The target is the molybdopterin synthase sulfur carrier subunit from a Chloroflexota bacterium.

Target sequence: MACVYIPSLMQKLSNGISQIEVDGQNVREVIDNLDLKFPGIKDKLVENKGPIPKLKSSISVAVDGQITNVGLIQKISPNCEIHFLPAIAGGS

Starting antibody Fv, numbered sequentially along each chain: VH: EVQLQESGAELMKPGASVKISCKATGYVKGILPIEWIKQRPGHSLEWIGEIFAQVGAPYYNEKVKGKVTFTADASSNTAYMQLSSLTSEDSAVYYCARLKRSYIYWGQGTTLTVSS VL: DIELTQSPATLSVTPGDSVSLSCRASQSVDRWLHWYQQKSHESPRLLIKYASESVSGIPSRFSGSGSGTDFTLSINSVETEDFGVYFCQQTQVSPKTFGGGTKLDIK

Predicted complex (target, then binder):
Amino acid sequence: MACVYIPSLMQKLSNGISQIEVDGQNVREVIDNLDLKFPGIKDKLVENKGPIPKLKSSISVAVDGQITNVGLIQKISPNCEIHFLPAIAGGS
Amino acid sequence: EVQLQESGAELMKPGASVKISCKATGYVKGILPIEWIKQRPGHSLEWIGEIFAQVGAPYYNEKVKGKVTFTADASSNTAYMQLSSLTSEDSAVYYCARLKRSYIYWGQGTTLTVSS
Amino acid sequence: DIELTQSPATLSVTPGDSVSLSCRASQSVDRWLHWYQQKSHESPRLLIKYASESVSGIPSRFSGSGSGTDFTLSINSVETEDFGVYFCQQTQVSPKTFGGGTKLDIK
């Protein structure tokens, strides 16, 4: 189970829940399972306009405090913490 | 080991503004979330909100909207909380804290006294 | 906001006694309930996380139980260093909230 932190802008979709345990072996599965609990939240995180789904360019994902460079395929370990954050503009 | 060092005690007059700092030292890796908690004598502890210093993303308790502003300097691992339009109701000890999945680290607290 | 009601407000005990402190939430917070100890003039110290998970460096005489709305912190054989105030905190629903505390006093 991963501990998922839901940012305040999305908390209307979670009825005020800001932290929840969610199953998944990677970020994509965690987002899918999060959307099962809170329909519509995946659309705030994932863009399906190309041939392959990817995180919206406005979103960064931190896993145990580290911004992922591989996006949706990022592996998830048990008891990890996942934060959905605004993307860091300008890089480094 | 992470340590959180807060700025010193403040004695302020009503209507003024104050900025409290919280500097993280020691081994700090990745995104640094800093939380702020208020403790008035005779009252419950109150969560004010948090900020992720690396992205400048503050989250506030709705009850403090308009009173509190969070900022951060990621290069110095320092978070700031500014309180505006001070009243006696703002007199309290203010803690910063950092939660990393298995541990929470607390600053020593900053005592704010607002007195006419 | 989720209200956390702690009971009793004050508990007077002799070292060696075993005690249980209660925290009740106004709605389910699942297992997102944490226990803290605060001694006079000190910052809070995390004792138990996620209702029942141990914290490194915390004596084993501290344990937690419960889920949903009803939670208990147990101290087996209280020591003189355990006197202080104990708070529960929920972190599932924004805003995060704390209970009013239970003061553990020497008899």

All structures and outcomes here are computed, and none has been tested by experiment.

What do VH I31T and VL Y50F do together? VH Ile31 rests against target Gly65, Ile67 and Leu85 and hydrogen-bonds to Gly65, backbone to backbone. VL Tyr50 has no consistent contact.

Result: The pair is predicted to be tolerated, and the starting design remains the running best. Thr31 only grazes target Gly65 and Gln66, and Phe50 stays uninvolved. The lost contacts cost surprisingly little.

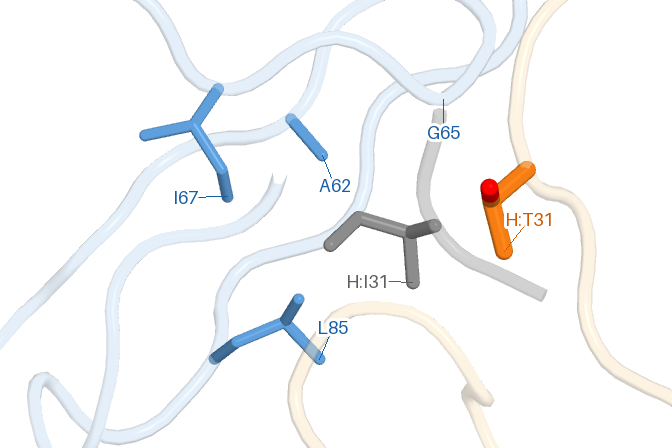
VH I31T near target Ala62, Gly65, Ile67 and Leu85, with the old side chain in gray, the new in orange and target residues in blue. Dashes in these pictures mark polar contacts in a single prediction; a bond that most other predictions lack is treated as absent in the text.

How about VH I31V with VH A57D? This shortens Ile31 and puts a charge in place of Ala57, which touches target Pro86.

Result: The modelled interaction is about as strong, and neither mutation is kept. Val31, still branched and hydrophobic, preserves the isoleucine's contacts, and Asp57 still meets Pro86. New hydrogen bonds from VL Thr91 and Ser94 bring no clear benefit.

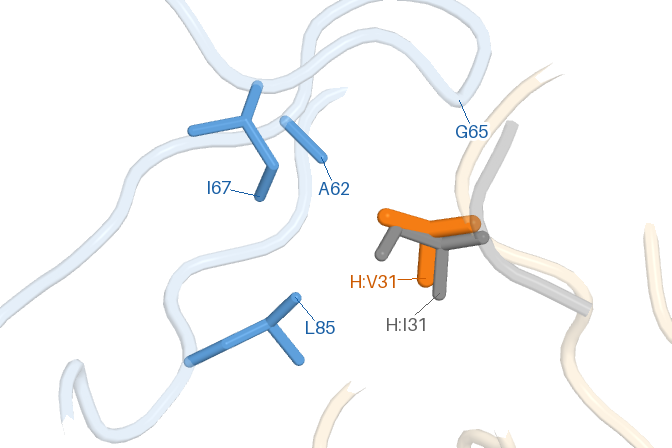
VH I31V beside target Ala62, Gly65, Ile67 and Leu85.

What happens with VH K29R and VL K96E? The two lysines just brush target Gln66 and Gln19, respectively.

Result: Performance in silico is level, so the running best stands. Arg29 gains a backbone hydrogen bond to Gln66, while Glu96 remains marginal. Even a charge reversal passes, probably because it lies at the rim.

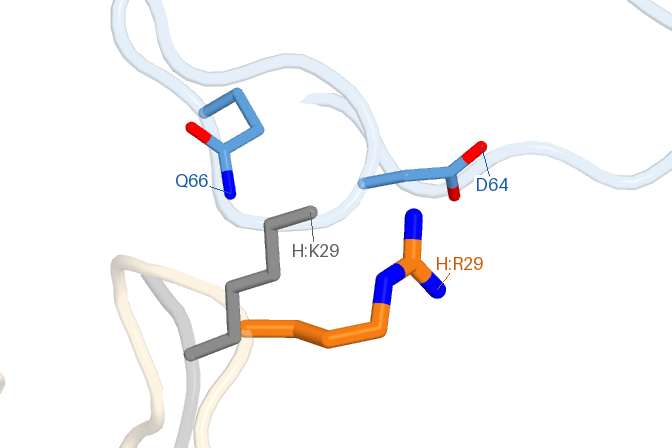
VH K29R with target Asp64 and Gln66.

What is the effect of VH F52L plus VL K96T? VH Phe52 lies against target His83 and Leu85, while VL Lys96 hardly reaches Gln19.

Result: The design underperforms in silico and is dropped. It has no reliable predicted placement on the target. Since position 96 accepted glutamate, losing the flat ring at 52 is the likelier cause.

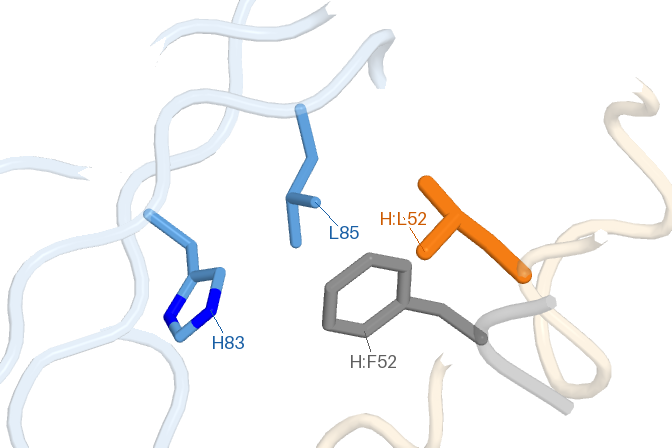
VH F52L next to target His83 and Leu85.

How do VH F52H and VH Y59K fare? Phe52 gives way to a smaller, more polar ring, and Tyr59, which contacts target Ser8, becomes a flexible cation.

Result: These mutations are predicted to impair binding and are discarded. Again the binding mode is uncertain. Histidine may cover Leu85 poorly, though the loss of Tyr59 could also be responsible.

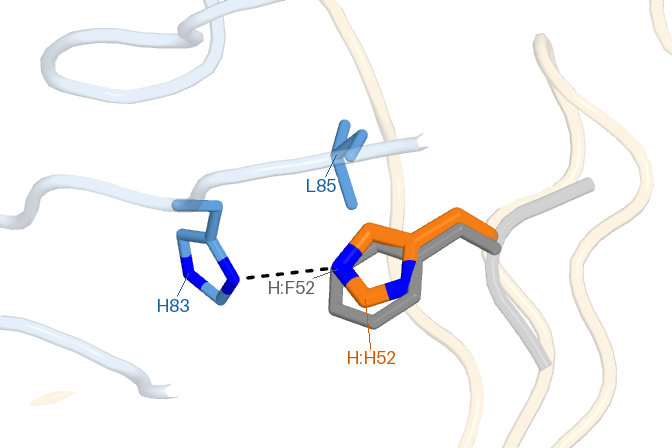
VH F52H alongside target His83 and Leu85.

What comes of VH L32Y and VL Q92H? VH Leu32 makes no lasting contact. VL Gln92 hydrogen-bonds through its backbone to target Ser18 and Gln19.

Result: The modelled interaction gets stronger, making this the running best. Tyr32 reaches target Asp64, Gly65 and His83 and hydrogen-bonds to the backbone of Asp64 and Gly65. His92 keeps the backbone pairing, leans on Ile17 and bonds to the Gln19 backbone, while VL Thr91 also bonds to Gln19. Both new rings combine packing with polar contacts, so either could explain the gain.

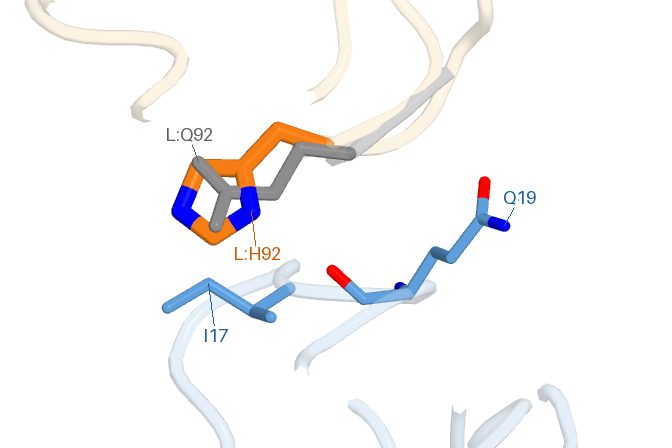
VL Q92H with target Ile17 and Gln19.

What if VH Y32L is combined with VH V55S? This reverts the tyrosine lying on target Asp64, Gly65 and His83, and replaces Val55, which touched Ile88 in the starting design.

Result: The pair is predicted to be severely damaging and is not kept. Leu32 loses the tyrosine's contacts and Ser55 only skims Leu85. A new salt bridge from VH Arg101 to target Glu21 does not compensate. This supports a role for Tyr32, although losing valine's hydrophobic surface may contribute.

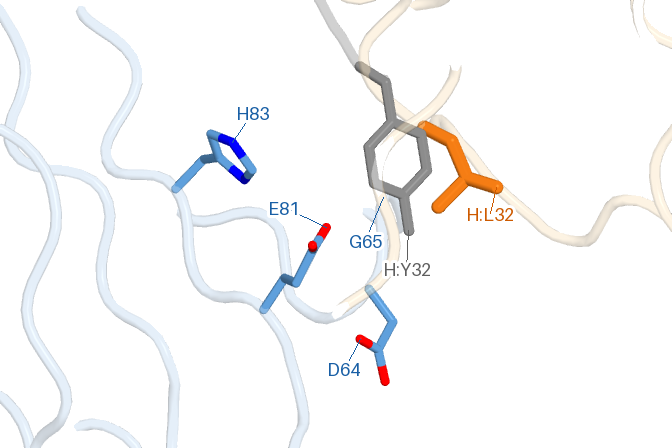
VH Y32L near target Asp64, Gly65, Glu81 and His83.

How does the design respond to VL V93S and VL S94K? Val93 sits loosely by target Gly16, Ile17 and Ser18, and Ser94 pairs its backbone with Gly16.

Result: It underperforms badly in silico, leaving the running best in place. Ser93 is just as peripheral, and Lys94 retains the backbone bond while adding contact with Ser18. The contacts do not explain the drop.

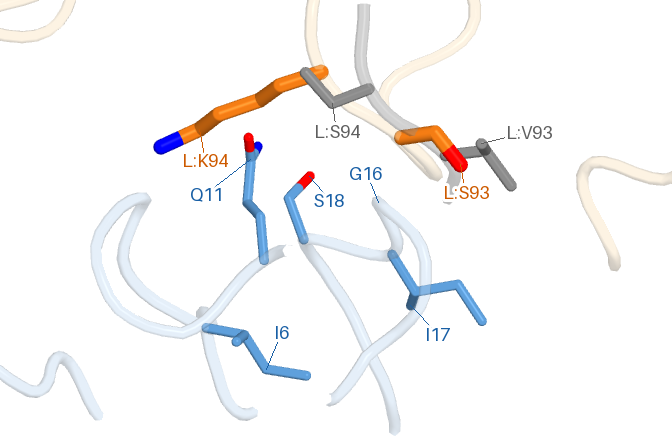
VL S94K and V93S with target Ile6, Gln11, Gly16, Ile17 and Ser18.

What follows from VH Y32T and VL W32N? VH Tyr32 covers target Asp64, Gly65 and His83, while VL Trp32 spreads over Cys3, Gln19, Ile20 and Glu21.

Result: Predicted binding is greatly impaired, and both mutations are rejected. No dependable complex emerges. Small polar side chains probably cannot replace the broad surfaces of these rings, though their separate effects are unknown.

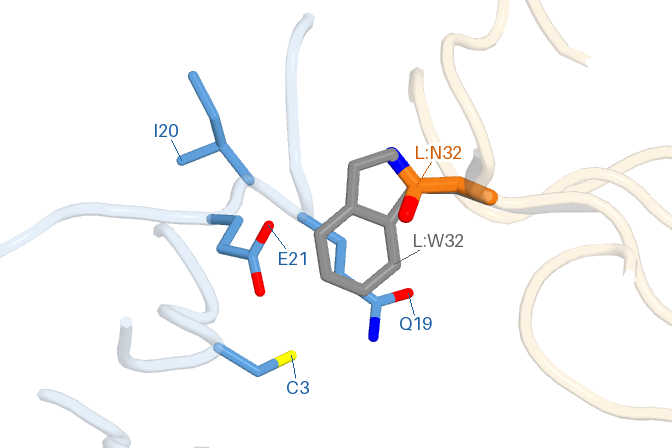
VL W32N, overlaid on the earlier design's pose, with target Cys3, Gln19, Ile20 and Glu21.

Where do VH F52S and VL T91Y lead? One removes the ring on target His83 and Leu85, and the other enlarges a threonine that hydrogen-bonds to Gln19.

Result: The modelled interaction gets much weaker, with no convincing docked arrangement, and the design is set aside. Serine likely leaves Leu85 uncovered, and tyrosine may crowd the space by Gln19.

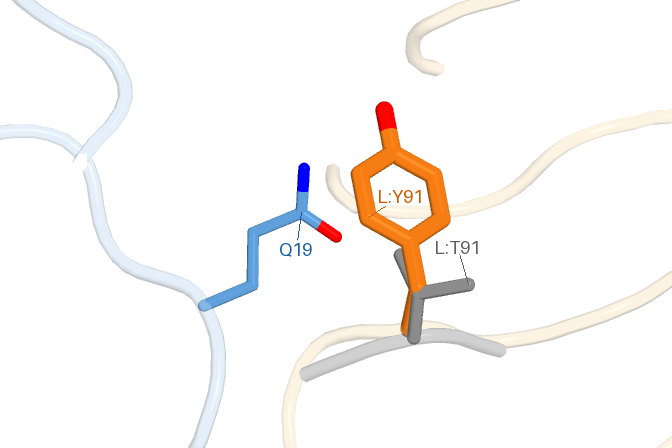
VL T91Y, superimposed on the earlier design's pose, with target Gln19.

What changes with VH R101K and VL S94W? VH Arg101 contacts and hydrogen-bonds to target Asn79 and Glu81. VL Ser94 has its backbone bond to Gly16.

Result: Both are predicted to be tolerated, but neither is carried forward. Lys101 keeps the backbone bond to Glu81 and forms a salt bridge with Asp64. Trp94 keeps the Gly16 bond, touches Tyr5, Gln11 and Ser18, and bonds to the Ile6 backbone. Position 94 evidently has room for bulk, yet added contact gives no net gain.

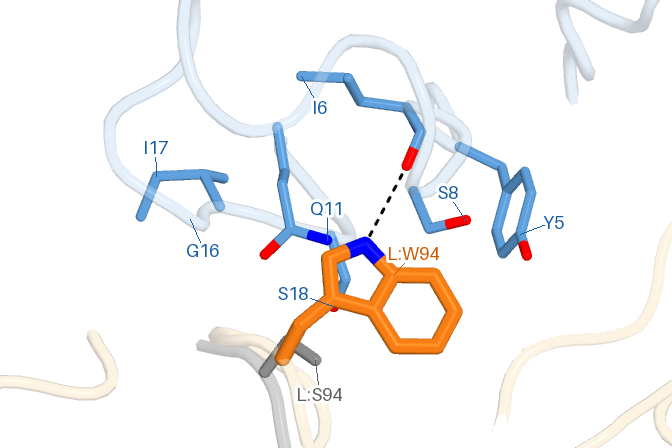
VL S94W among target Tyr5, Ile6, Ser8, Gln11, Gly16, Ile17 and Ser18.

What do VH G30D and VH K100R bring? Gly30 has only glancing contact with target Gly65, as does Lys100 with Glu81.

Result: The pair is predicted to improve binding and becomes the running best. Asp30 settles against Gly65 and hydrogen-bonds to Gln66, while Arg100 has no persistent contact. VH Ser102 gains hydrogen bonds to Glu81, and VH Tyr32 loses its bond to Asp64. Aspartate's reach toward the target loop is a plausible reason, but arginine may help indirectly.

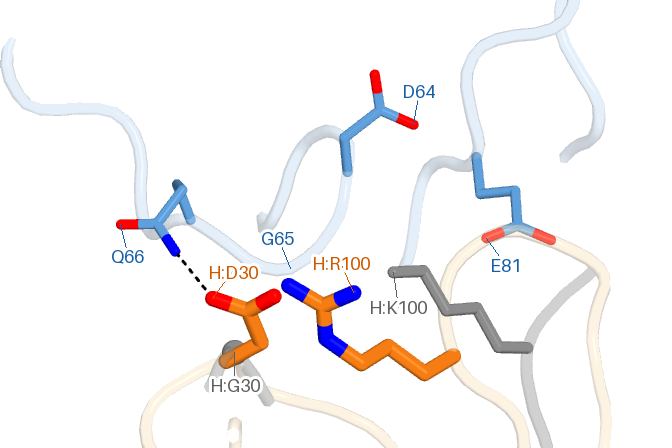
VH G30D and K100R with target Asp64, Gly65, Gln66 and Glu81.

How do VH F52Y and VL W32F play out? The first adds a hydroxyl to the ring on target His83 and Leu85. The second shrinks the ring covering Cys3, Gln19, Ile20 and Glu21, which also bonds to the Gln19 backbone.

Result: This design outperforms the running best in silico and replaces it. Tyr52 preserves the packing and hydrogen-bonds to His83. Phe32 gives up Cys3 and the hydrogen bond but holds the rest. VH Ile31 gains target Ala62 as VH Tyr32 leaves His83. The new hydroxyl may drive the gain, though it is not tested alone.

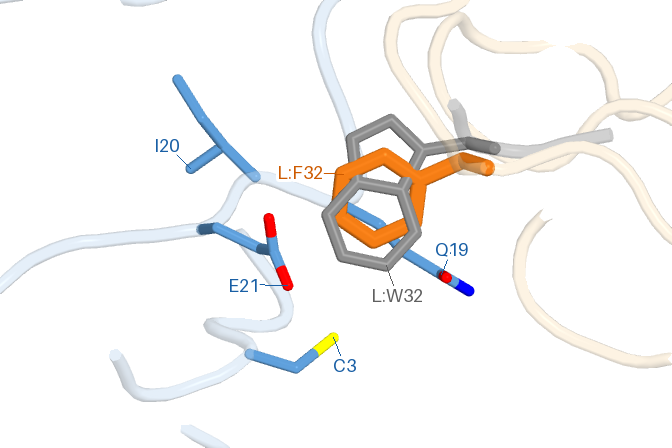
VL W32F against target Cys3, Gln19, Ile20 and Glu21.

What about VH A57Y with VH S102G? Ala57 touches target Pro86, and Ser102 hydrogen-bonds to Glu81 through both backbone and side chain.

Result: Predicted binding is essentially unchanged, as is the running best. Tyr57 stays on Pro86, while Gly102 nearly loses touch with Glu81. Either both changes are minor or they offset each other.

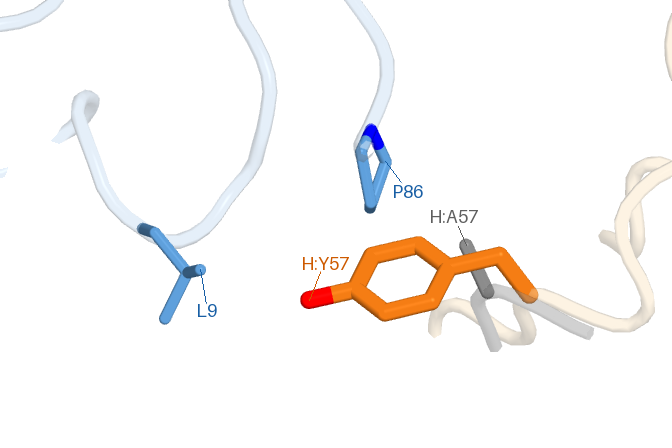
VH A57Y near target Leu9 and Pro86.

What happens when VH A57R accompanies VL F32Y? VH Ala57 sits by target Pro86, and VL Phe32 lies across Gln19, Ile20 and Glu21.

Result: The combination is predicted to be highly damaging and is dropped. Arg57 contacts Ile88 instead of Pro86, and Tyr32 trades packing against Glu21 for a bond to its backbone. VH Tyr52 loses its bond to His83, VH Leu99 leaves Tyr5, and VH Ser102 loses its backbone bond to Glu81. Despite some new contacts, this suggests an unfavorable shift of the interface, which either mutation could cause.

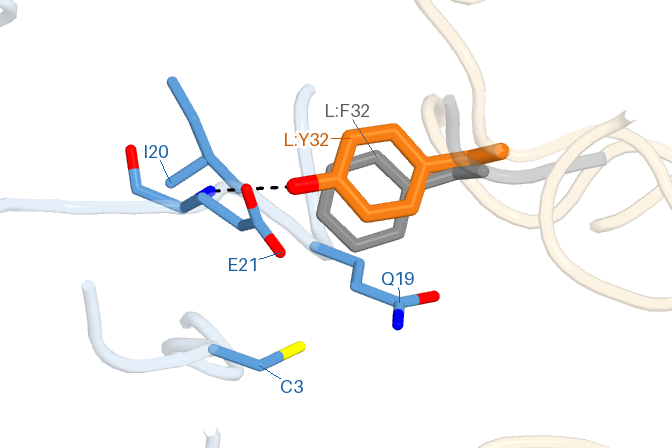
VL F32Y with target Cys3, Gln19, Ile20 and Glu21.

The best design overall carries VH G30D, L32Y, F52Y and K100R with VL W32F and Q92H. It has a confidently modelled interface and far outperforms the start in silico.

Final sequence: VH: EVQLQESGAELMKPGASVKISCKATGYVKDIYPIEWIKQRPGHSLEWIGEIYAQVGAPYYNEKVKGKVTFTADASSNTAYMQLSSLTSEDSAVYYCARLRRSYIYWGQGTTLTVSS VL: DIELTQSPATLSVTPGDSVSLSCRASQSVDRFLHWYQQKSHESPRLLIKYASESVSGIPSRFSGSGSGTDFTLSINSVETEDFGVYFCQQTHVSPKTFGGGTKLDIK

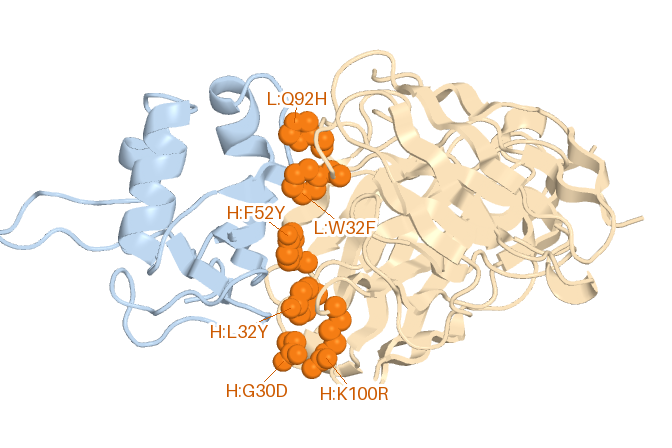
The whole final complex, with the target in pale blue, the binder in pale orange and side chains that differ from the start as orange spheres.

For this target, the predictions favor aromatic rings at the main contact patches: tyrosine at VH 52 on target His83 and Leu85, tyrosine at VH 32 by Asp64, Gly65 and Glu81, and phenylalanine or tryptophan at VL 32 across Gln19 to Glu21. Around these, they favor aspartate at VH 30 by Gly65, paired with arginine at VH 100, and histidine at VL 92 on Ile17. VL 91, 92 and 94 supply backbone hydrogen bonds along target Gly16 to Gln19. VH 31 accepts isoleucine, valine or threonine, and VH 57 takes alanine, aspartate or tyrosine.

The predictions chiefly disfavor replacing those aromatic anchors with aliphatic or smaller polar residues. They also warrant caution with VH V55S, A57R and Y59K and with VL F32Y, T91Y, V93S and S94K, although each appears only alongside another mutation.